# Side-chain preferences of a minibinder against DesR

A tyrosine on a helix of the transcriptional regulatory protein DesR lies amid a site bordered by arginines and largely polar loops. A 75-residue minibinder is modelled with its first two helices across this surface.

Target sequence: MPLRVFLVEDNPAIRERLIESLTATGSIDVVGHAETERQAVEALSDGSWDAVLLDLQLKQGTGLGVLRAIAPSRPLGAKILVLTTYAIPQYRDRSLALGADAFFDKSQEYERAVDMLSELARSRSAPA

Starting binder: QSLLGRAESALAETMILFRKAKDPKIKAEVLELSARVVDYLGEYDAAGNDPGRKREIGKKLLEAAEKAKEVAKRN

Predicted structure:
């Protein structure tokens, strides 16, 4: 079963690049996206996701608001990875405190975020 | 609207304005103020069950958030 990744990203060009990068090997399925805090919280509340890749800057609301809403009740084993241009210590520290599993600088660590999700997808599909 | 909701709303506005602002002095000022709001949010959560400390931190949080919005509106 492919890893189900949800994207919270309001820039369509970045979102399209992420979809291409994440789905290239066939081990990841991008199951949806949101551009606002409200959209993200509503979409993620049904638990039909294994990981979310989350920008802190959104069309409305913030990714910190999404984290606060979803992290306490995330599905078992689900991962929350922040990928954002606002990669300063205060946002990193707050994101991790709210339950993010990793924090990546979109301008310098884009590939590292994609690699972490690809590795997670491989580890979950390993033979028993 | 709760104190936490008001502060997070102000933070969202500063993030949007930071992206739109062209003057690097304004961008730096808004970024610094938004970072201060984030720090106070963390202190607010860490205050736990101390309502006096939460009220004190909440005042600082709102002041920082309002200042950040004022700075962004000047551009």
């Amino acid at each position: 079963m492919p890893l189900r990744v949800f994207l919270v990203e309001d820039n369509p060009a970045i979102r399209e690049r992420l979809i291409e990068s994440l789905t290239a090997t066939g081990s990841i399925d991008v199951v949806g996206h949101a551009e606002t805090e409200r959209q993200a919280v509503e979409a993620l509340s049904d638990g039909s996701w294994d990981a979310v890749l989350l920008d802190l800057q959104l069309k409305q609301g913030t990714g910190l608001g999404v984290l606060r809403a979803i992290a306490p009740s995330r599905p078992l084993g689900a991962k929350i990875l922040v990928l954002t241009t606002y990669a300063i210590p205060q946002y990193r520290d707050r994101s991790l405190a709210l339950g993010a599993d990793a924090f990546f600088d979109k301008s310098q660590e884009y590939e590292r975020a994609v690699d972490m999700l690809s590795e997670l997808a491989r580890s979950r599909s390993a033979p028993a | 609207q709760s104190l936490l909701g008001r502060a997070e709303s102000a933070l969202a506005e500063t993030m949007i304005l930071f992206r739109k602002a062209k003057d690097p002095k304004i961008k730096a000022e808004v970024l610094e103020l938004s970072a201060r709001v984030v720090d106070y949010l963390g202190e607010y959560d860490a205050a736990g069950n101390d309502p006096g400390r939460k009220r004190e931190i909440g005042k600082k949080l709102l002041e920082a958030a309002e200042k950040a919005k004022e700075v962004a509106k000047r551009n």

Structures and outcomes are computed rather than measured, with each mutation's effect inferred from the predicted interface. All mutations are in the binder. Each mutant is built from and compared with the incumbent, the best design so far, and its mutations carry forward only if it takes that place.

## Helix 1 and its neighbors

The first mutant is L11R+D39N. Binder Leu11 grazes target Thr62, Leu64 and the central Tyr91, while binder Asp39 brushes target Gln90. Predicted binding is far weaker, and no reliable complex emerges. A charge beside largely nonpolar side chains may be costly.

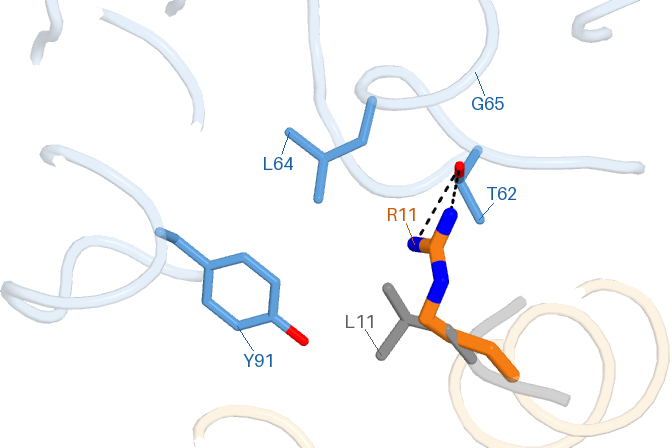
L11R is shown near target Thr62, Leu64 and Tyr91, with the old side chain gray, the new one orange and target residues blue. The close-ups each come from a single predicted structure, whose polar contacts are dashed; the discussion ignores those that don't recur across predictions.

L4V+E8K+M15R changes Leu4, which lacks a steady partner; Glu8, salt-bridged to target Arg68; and Met15, lodged against target Leu56, Gln57, Thr62 and Tyr91. Predicted affinity falls sharply, leaving the binder's placement uncertain. Charge repulsion at position 8 and charge burial at 15 are both plausible causes.

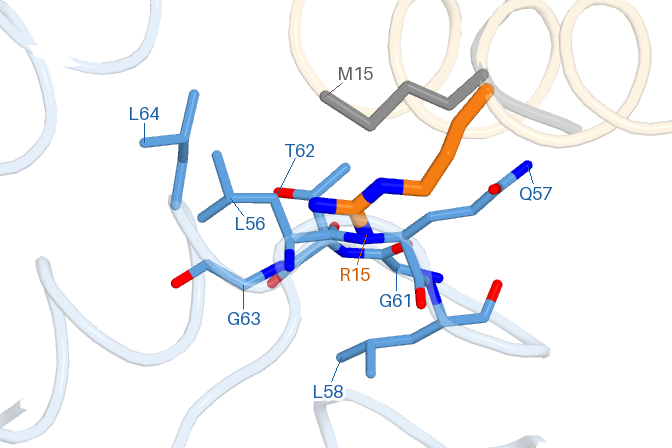
M15R is overlaid on the earlier pose near target Leu56, Gln57 and Thr62.

## The edges of the interface

In L31I+A35P, binder Leu31 starts against target Ile88 and binder Ala35 against target Gln90. The mutant is predicted to bind worse. Pro35 keeps its partner, but Ile31 hardly reaches its own, and binder Ser34 shifts its hydrogen bond from target Tyr91 to Tyr86. Proline may distort helix 2.

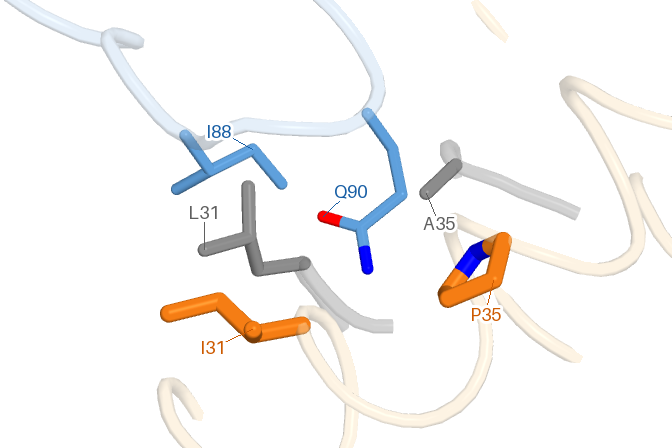
L31I+A35P appears beside target Ile88 and Gln90, with the old binder overlaid on the new pose.

G5D+L41M replaces Gly5, which has no consistent contact, and Leu41, which skims target Arg94. The pair is predicted to be helpful and enters the incumbent. Contacts at both positions are unchanged and do not explain the gain.

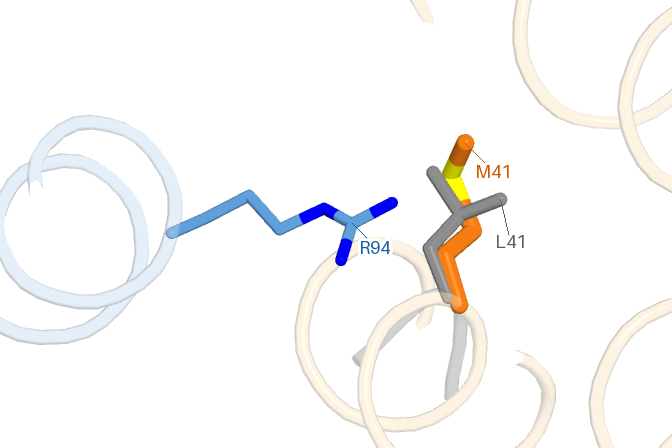
L41M is shown beside target Arg94.

A12Y+R19T alters Ala12, resting on target Gly61, and Arg19, which forms a salt bridge with target Asp10 and a hydrogen bond with Gln57. Predicted binding is weaker. Binder Tyr12 lies along the target's Lys59–Gly61 loop and hydrogen-bonds to its backbone, while binder Thr19 hydrogen-bonds to target Gln57 and Tyr86. These contacts may not repay the lost salt bridge.

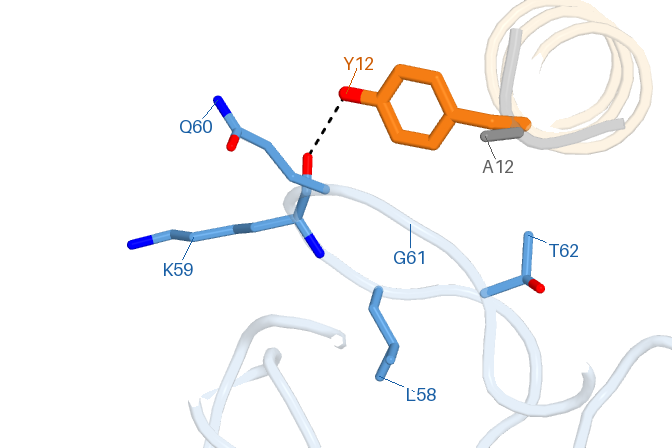
A12Y faces target Lys59, Gln60 and Gly61.

## Around target Tyr91 and Arg68

A35V+V38F enlarges two residues that touch target Gln90, with Val38 also meeting target Tyr91 and Arg94. This mutant is predicted to bind much worse and has no dependable pose. The added bulk probably holds helix 2 away from the target helix.

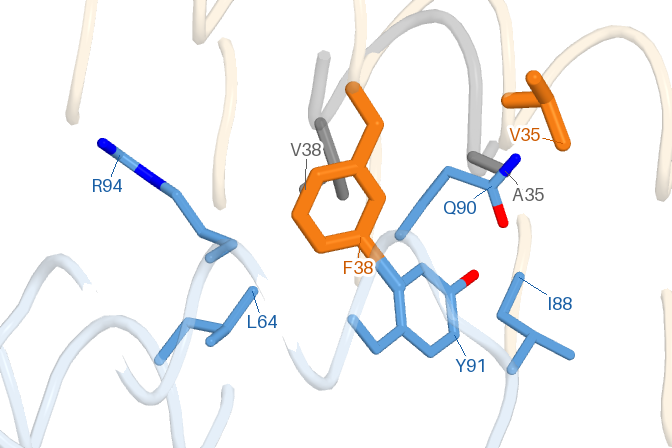
A35V+V38F is shown with target Gln90, Tyr91 and Arg94.

E8Y+S34V replaces Glu8, now near the like-charged target Glu37, and Ser34, hydrogen-bonded to target Tyr91. Predicted affinity rises, and the mutant becomes the incumbent. Tyr8 covers target Leu64, Gly65 and Arg68, Val34 rests against target Tyr91, and binder Leu11 settles onto target Thr62. Added nonpolar contact and relief of repulsion may both contribute.

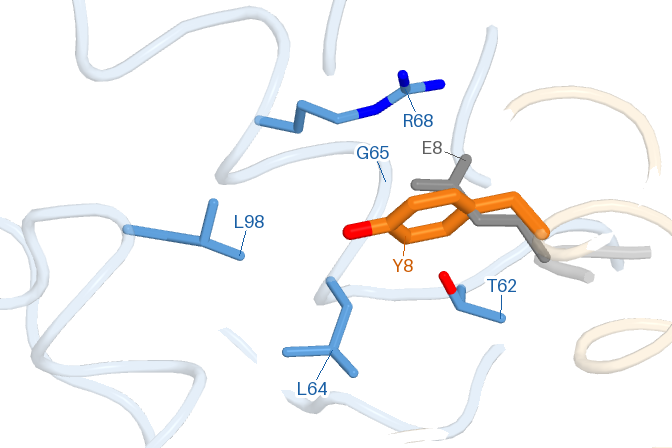
E8Y sits beside target Leu64, Gly65 and Arg68.

L4D+M15K+A35Q changes Leu4, now against target Arg68; Met15, against target Gln57 and Tyr91; and Ala35, against target Gln90. The combination is predicted to be very harmful, and the binder cannot be placed reliably. As with arginine earlier, burying a charge at position 15 is a possible cause.

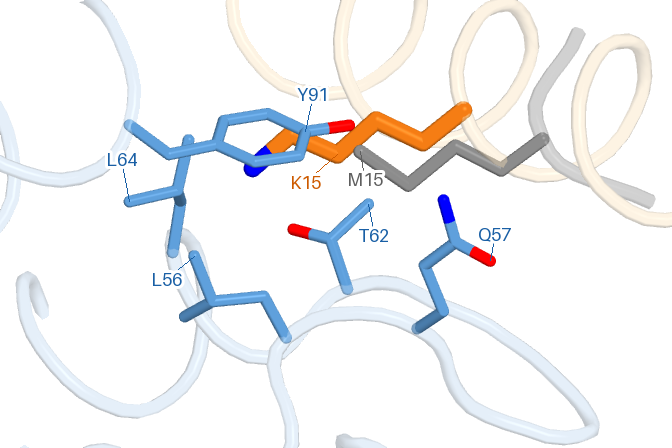
M15K is overlaid on the earlier pose near target Gln57 and Tyr91.

In V38I+D45R, Val38 initially contacts target Leu64, Gln90, Tyr91 and Arg94, and binder Asp45 pairs with that arginine. Predicted affinity drops steeply, with no well-defined complex. Arg45 would turn attraction into repulsion, and isoleucine may crowd a snug position.

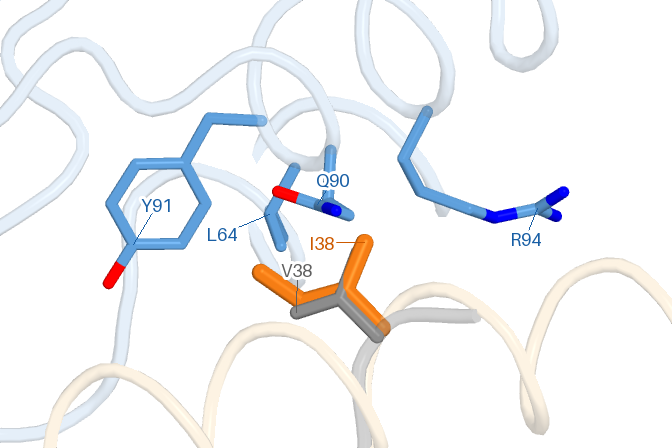
V38I is superimposed on the earlier pose among target Leu64, Gln90, Tyr91 and Arg94.

M15W+G42E replaces Met15, lying against target Gln57 and Tyr91, and Gly42, just within reach of target Arg94. Predicted binding is much weaker, and the arrangement is unresolved. Either the broad indole ring or a side chain where glycine had none could obstruct close approach.

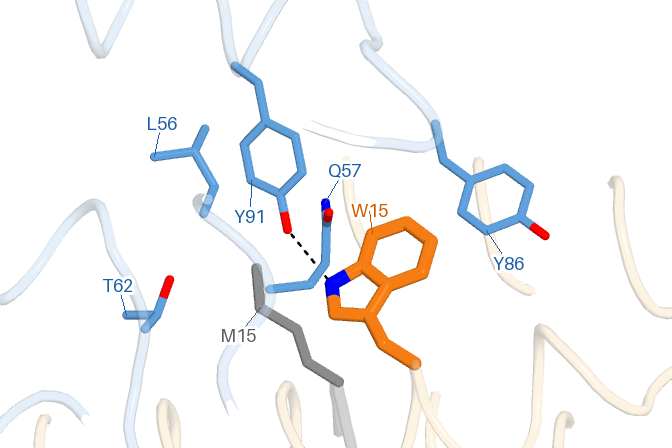
M15W is shown among target Gln57, Tyr86 and Tyr91.

## The target loops and flanking charges

R19Y+D45Q changes two salt-bridging residues: Arg19, paired with target Asp10, and Asp45, paired with target Arg94. The mutant is predicted to bind far worse, without a trustworthy pose. Neutral replacements cannot keep either charge pair, which suggests that at least one matters.

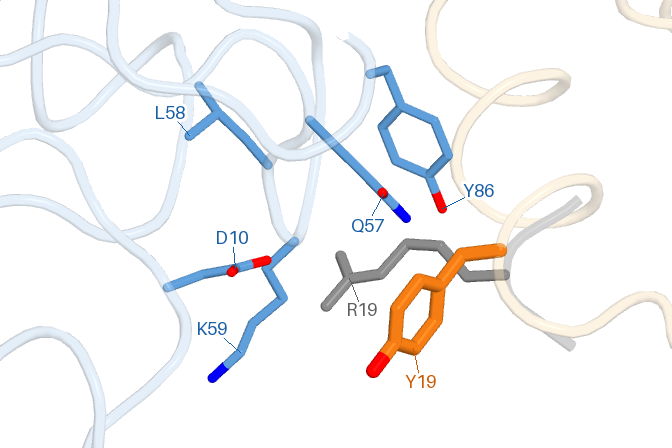
R19Y appears near target Asp10, Gln57 and Leu58.

A12R+G42K puts long, positive side chains in place of Ala12, against target Gly61, and Gly42, close to target Arg94. Predicted affinity falls greatly, and no clear binding mode remains. Arg12 may crowd the loop, while Lys42 may repel the target arginine.

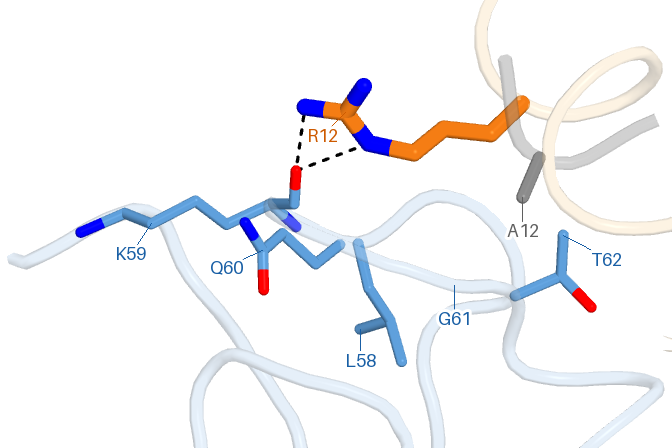
A12R is shown at the target loop from Leu58 to Thr62.

Y8E+D45E exchanges Tyr8, spread over target Leu64, Gly65 and Arg68, and lengthens Asp45, the partner of target Arg94. The pair is predicted to be harmful. Both glutamates form salt bridges with target Arg68, and Glu45 retains target Arg94. However, Glu8 again approaches target Glu37, and binder Asp5 loses a bridge it had acquired to target Arg68. The new charge pairs apparently cannot replace the ring's packing.

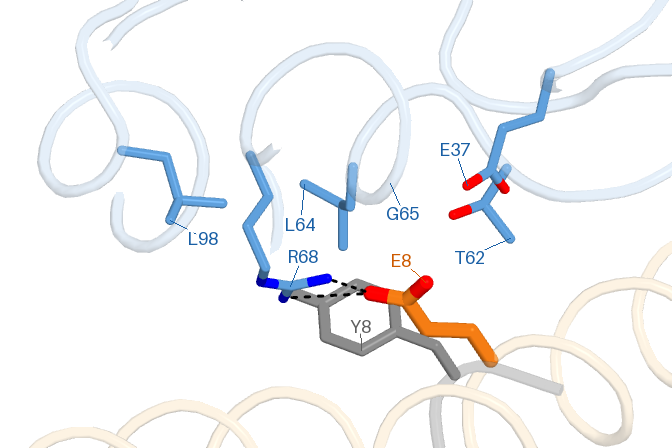
Y8E lies near target Glu37, Leu64 and Arg68.

L4I+A12L makes nonpolar substitutions at Leu4, touching target Arg68, and Ala12, touching target Gly61. Predicted binding is far weaker, with no settled pose. Leucine may fit poorly against the loop, although tyrosine found room there, so size alone is an incomplete explanation.

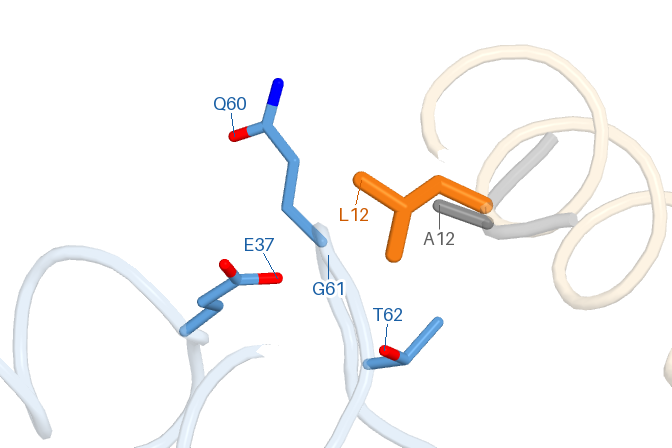
A12L is overlaid on the earlier pose near target Gln60, Gly61 and Thr62.

## The faces of the target helices

V34D+A35E introduces acids at Val34, which contacts target Tyr91, and Ala35, which contacts target Gln90. The mutant is predicted to bind much worse. Both contacts persist, and Asp34 hydrogen-bonds to target Tyr86 and Tyr91, but binder Arg19 loses its bridge to target Asp10. Stripping water from the carboxylates probably costs more than the new bonds return.

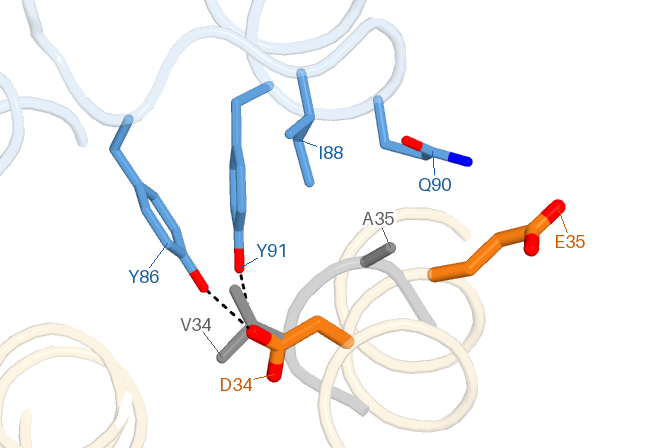
V34D+A35E faces target Tyr86, Gln90 and Tyr91.

Y8D+F18T+G42T changes Tyr8, on the target's Leu64–Arg68 patch; Phe18, against target Tyr86; and Gly42, grazing target Arg94. Predicted affinity falls sharply. Asp8 pairs with target Arg68 and Thr42 remains marginal, while Thr18 has no lasting contact. Losing two aromatic surfaces is the likely cost.

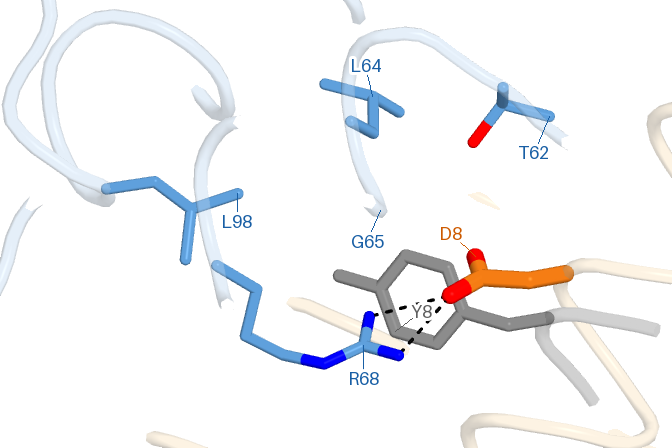
Y8D is shown with target Leu64, Gly65 and Arg68.

Y8D+M41E removes the same tyrosine from its patch, along with Met41, which only brushes target Arg94. These mutations are predicted to be strongly harmful. Both acids pair with target Arg68, but Asp8 sits near target Glu37, and binder Asp5 and Arg19 lose their salt bridges. Again, an acid seems a poor substitute for the ring.

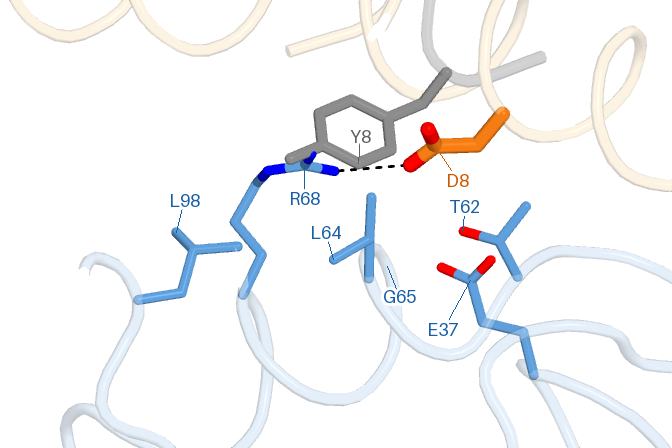
Y8D appears near target Glu37, Thr62 and Arg68.

## Opposite target Gly61 and Arg94

A12G+I16V+A64V alters Ala12, on target Gly61; Ile16, lightly touching target Leu58 and Lys59; and Ala64, on binder helix 3 with no regular target contact. Predicted binding is stronger, and this mutant becomes the incumbent. Gly12 only skims target Gly61 and Thr62, Val16 meets target Gln60, and Val64 gains no partner. Smaller side chains may accommodate the loop better, although no mutation is tested alone.

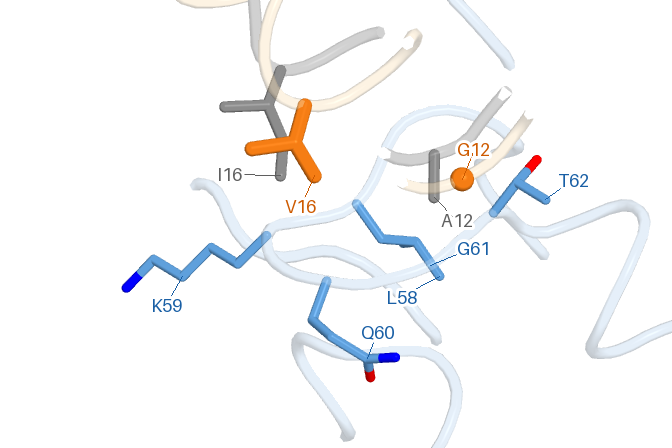
A12G+I16V lies along the target loop from Leu58 to Thr62.

M41R+G42A+D45A changes three binder residues around target Arg94: Met41 and Gly42 touch it lightly, and Asp45 forms a salt bridge with it. Predicted affinity falls steeply, and no convincing complex results. Removing an acid while adding a positive charge probably suits this basic surface poorly.

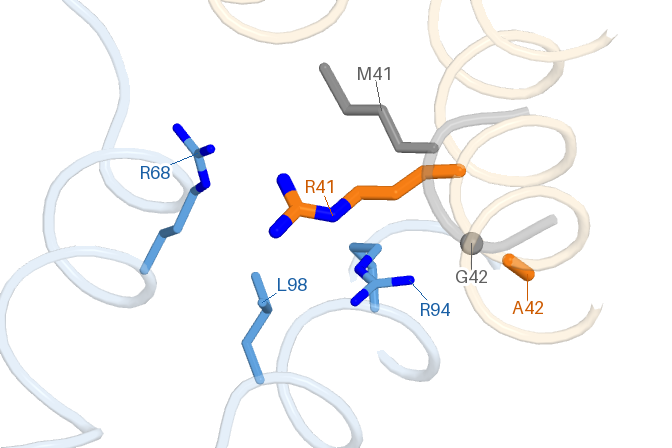
M41R+G42A is overlaid on the earlier pose near target Arg68, Arg94 and Leu98.

## The whole interface

The best design carries G5D+E8Y+A12G+I16V+S34V+L41M+A64V and is predicted to bind far better than the start.

Final binder: QSLLDRAYSALGETMVLFRKAKDPKIKAEVLELVARVVDYMGEYDAAGNDPGRKREIGKKLLEVAEKAKEVAKRN

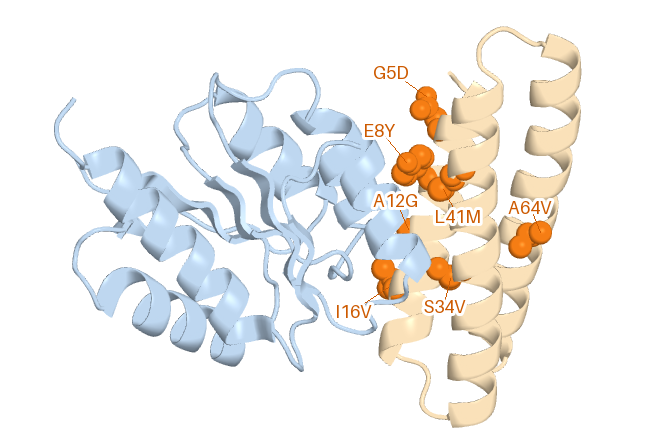
The final complex shows the target in pale blue, the binder in pale orange and side chains that differ from the start as orange spheres.

Because the mutations come in groups, preferences at single positions remain inferences. The predictions favor an uncharged, closely fitted center, with binder Met15, Val34 and Val38 around target Tyr91 and a small Ala35 against target Gln90. Binder Phe18 and Leu31 extend this surface over target Tyr86 and Ile88. At binder position 8, they favor tyrosine across target Leu64, Gly65 and Arg68, and at 12 and 16, compact residues such as glycine and valine facing the loop.

At the rim, the predictions favor complementary charges: binder Arg19 with target Asp10, binder Asp45 with target Arg94, and binder Asp5 with target Arg68. They disfavor charges at binder positions 8, 11, 15 and 34, extra bulk at 12, 15, 35, 38 and 42, proline within helix 2, and positive residues facing the target's arginines. New salt bridges or hydrogen bonds do not appear worth the loss of nonpolar packing.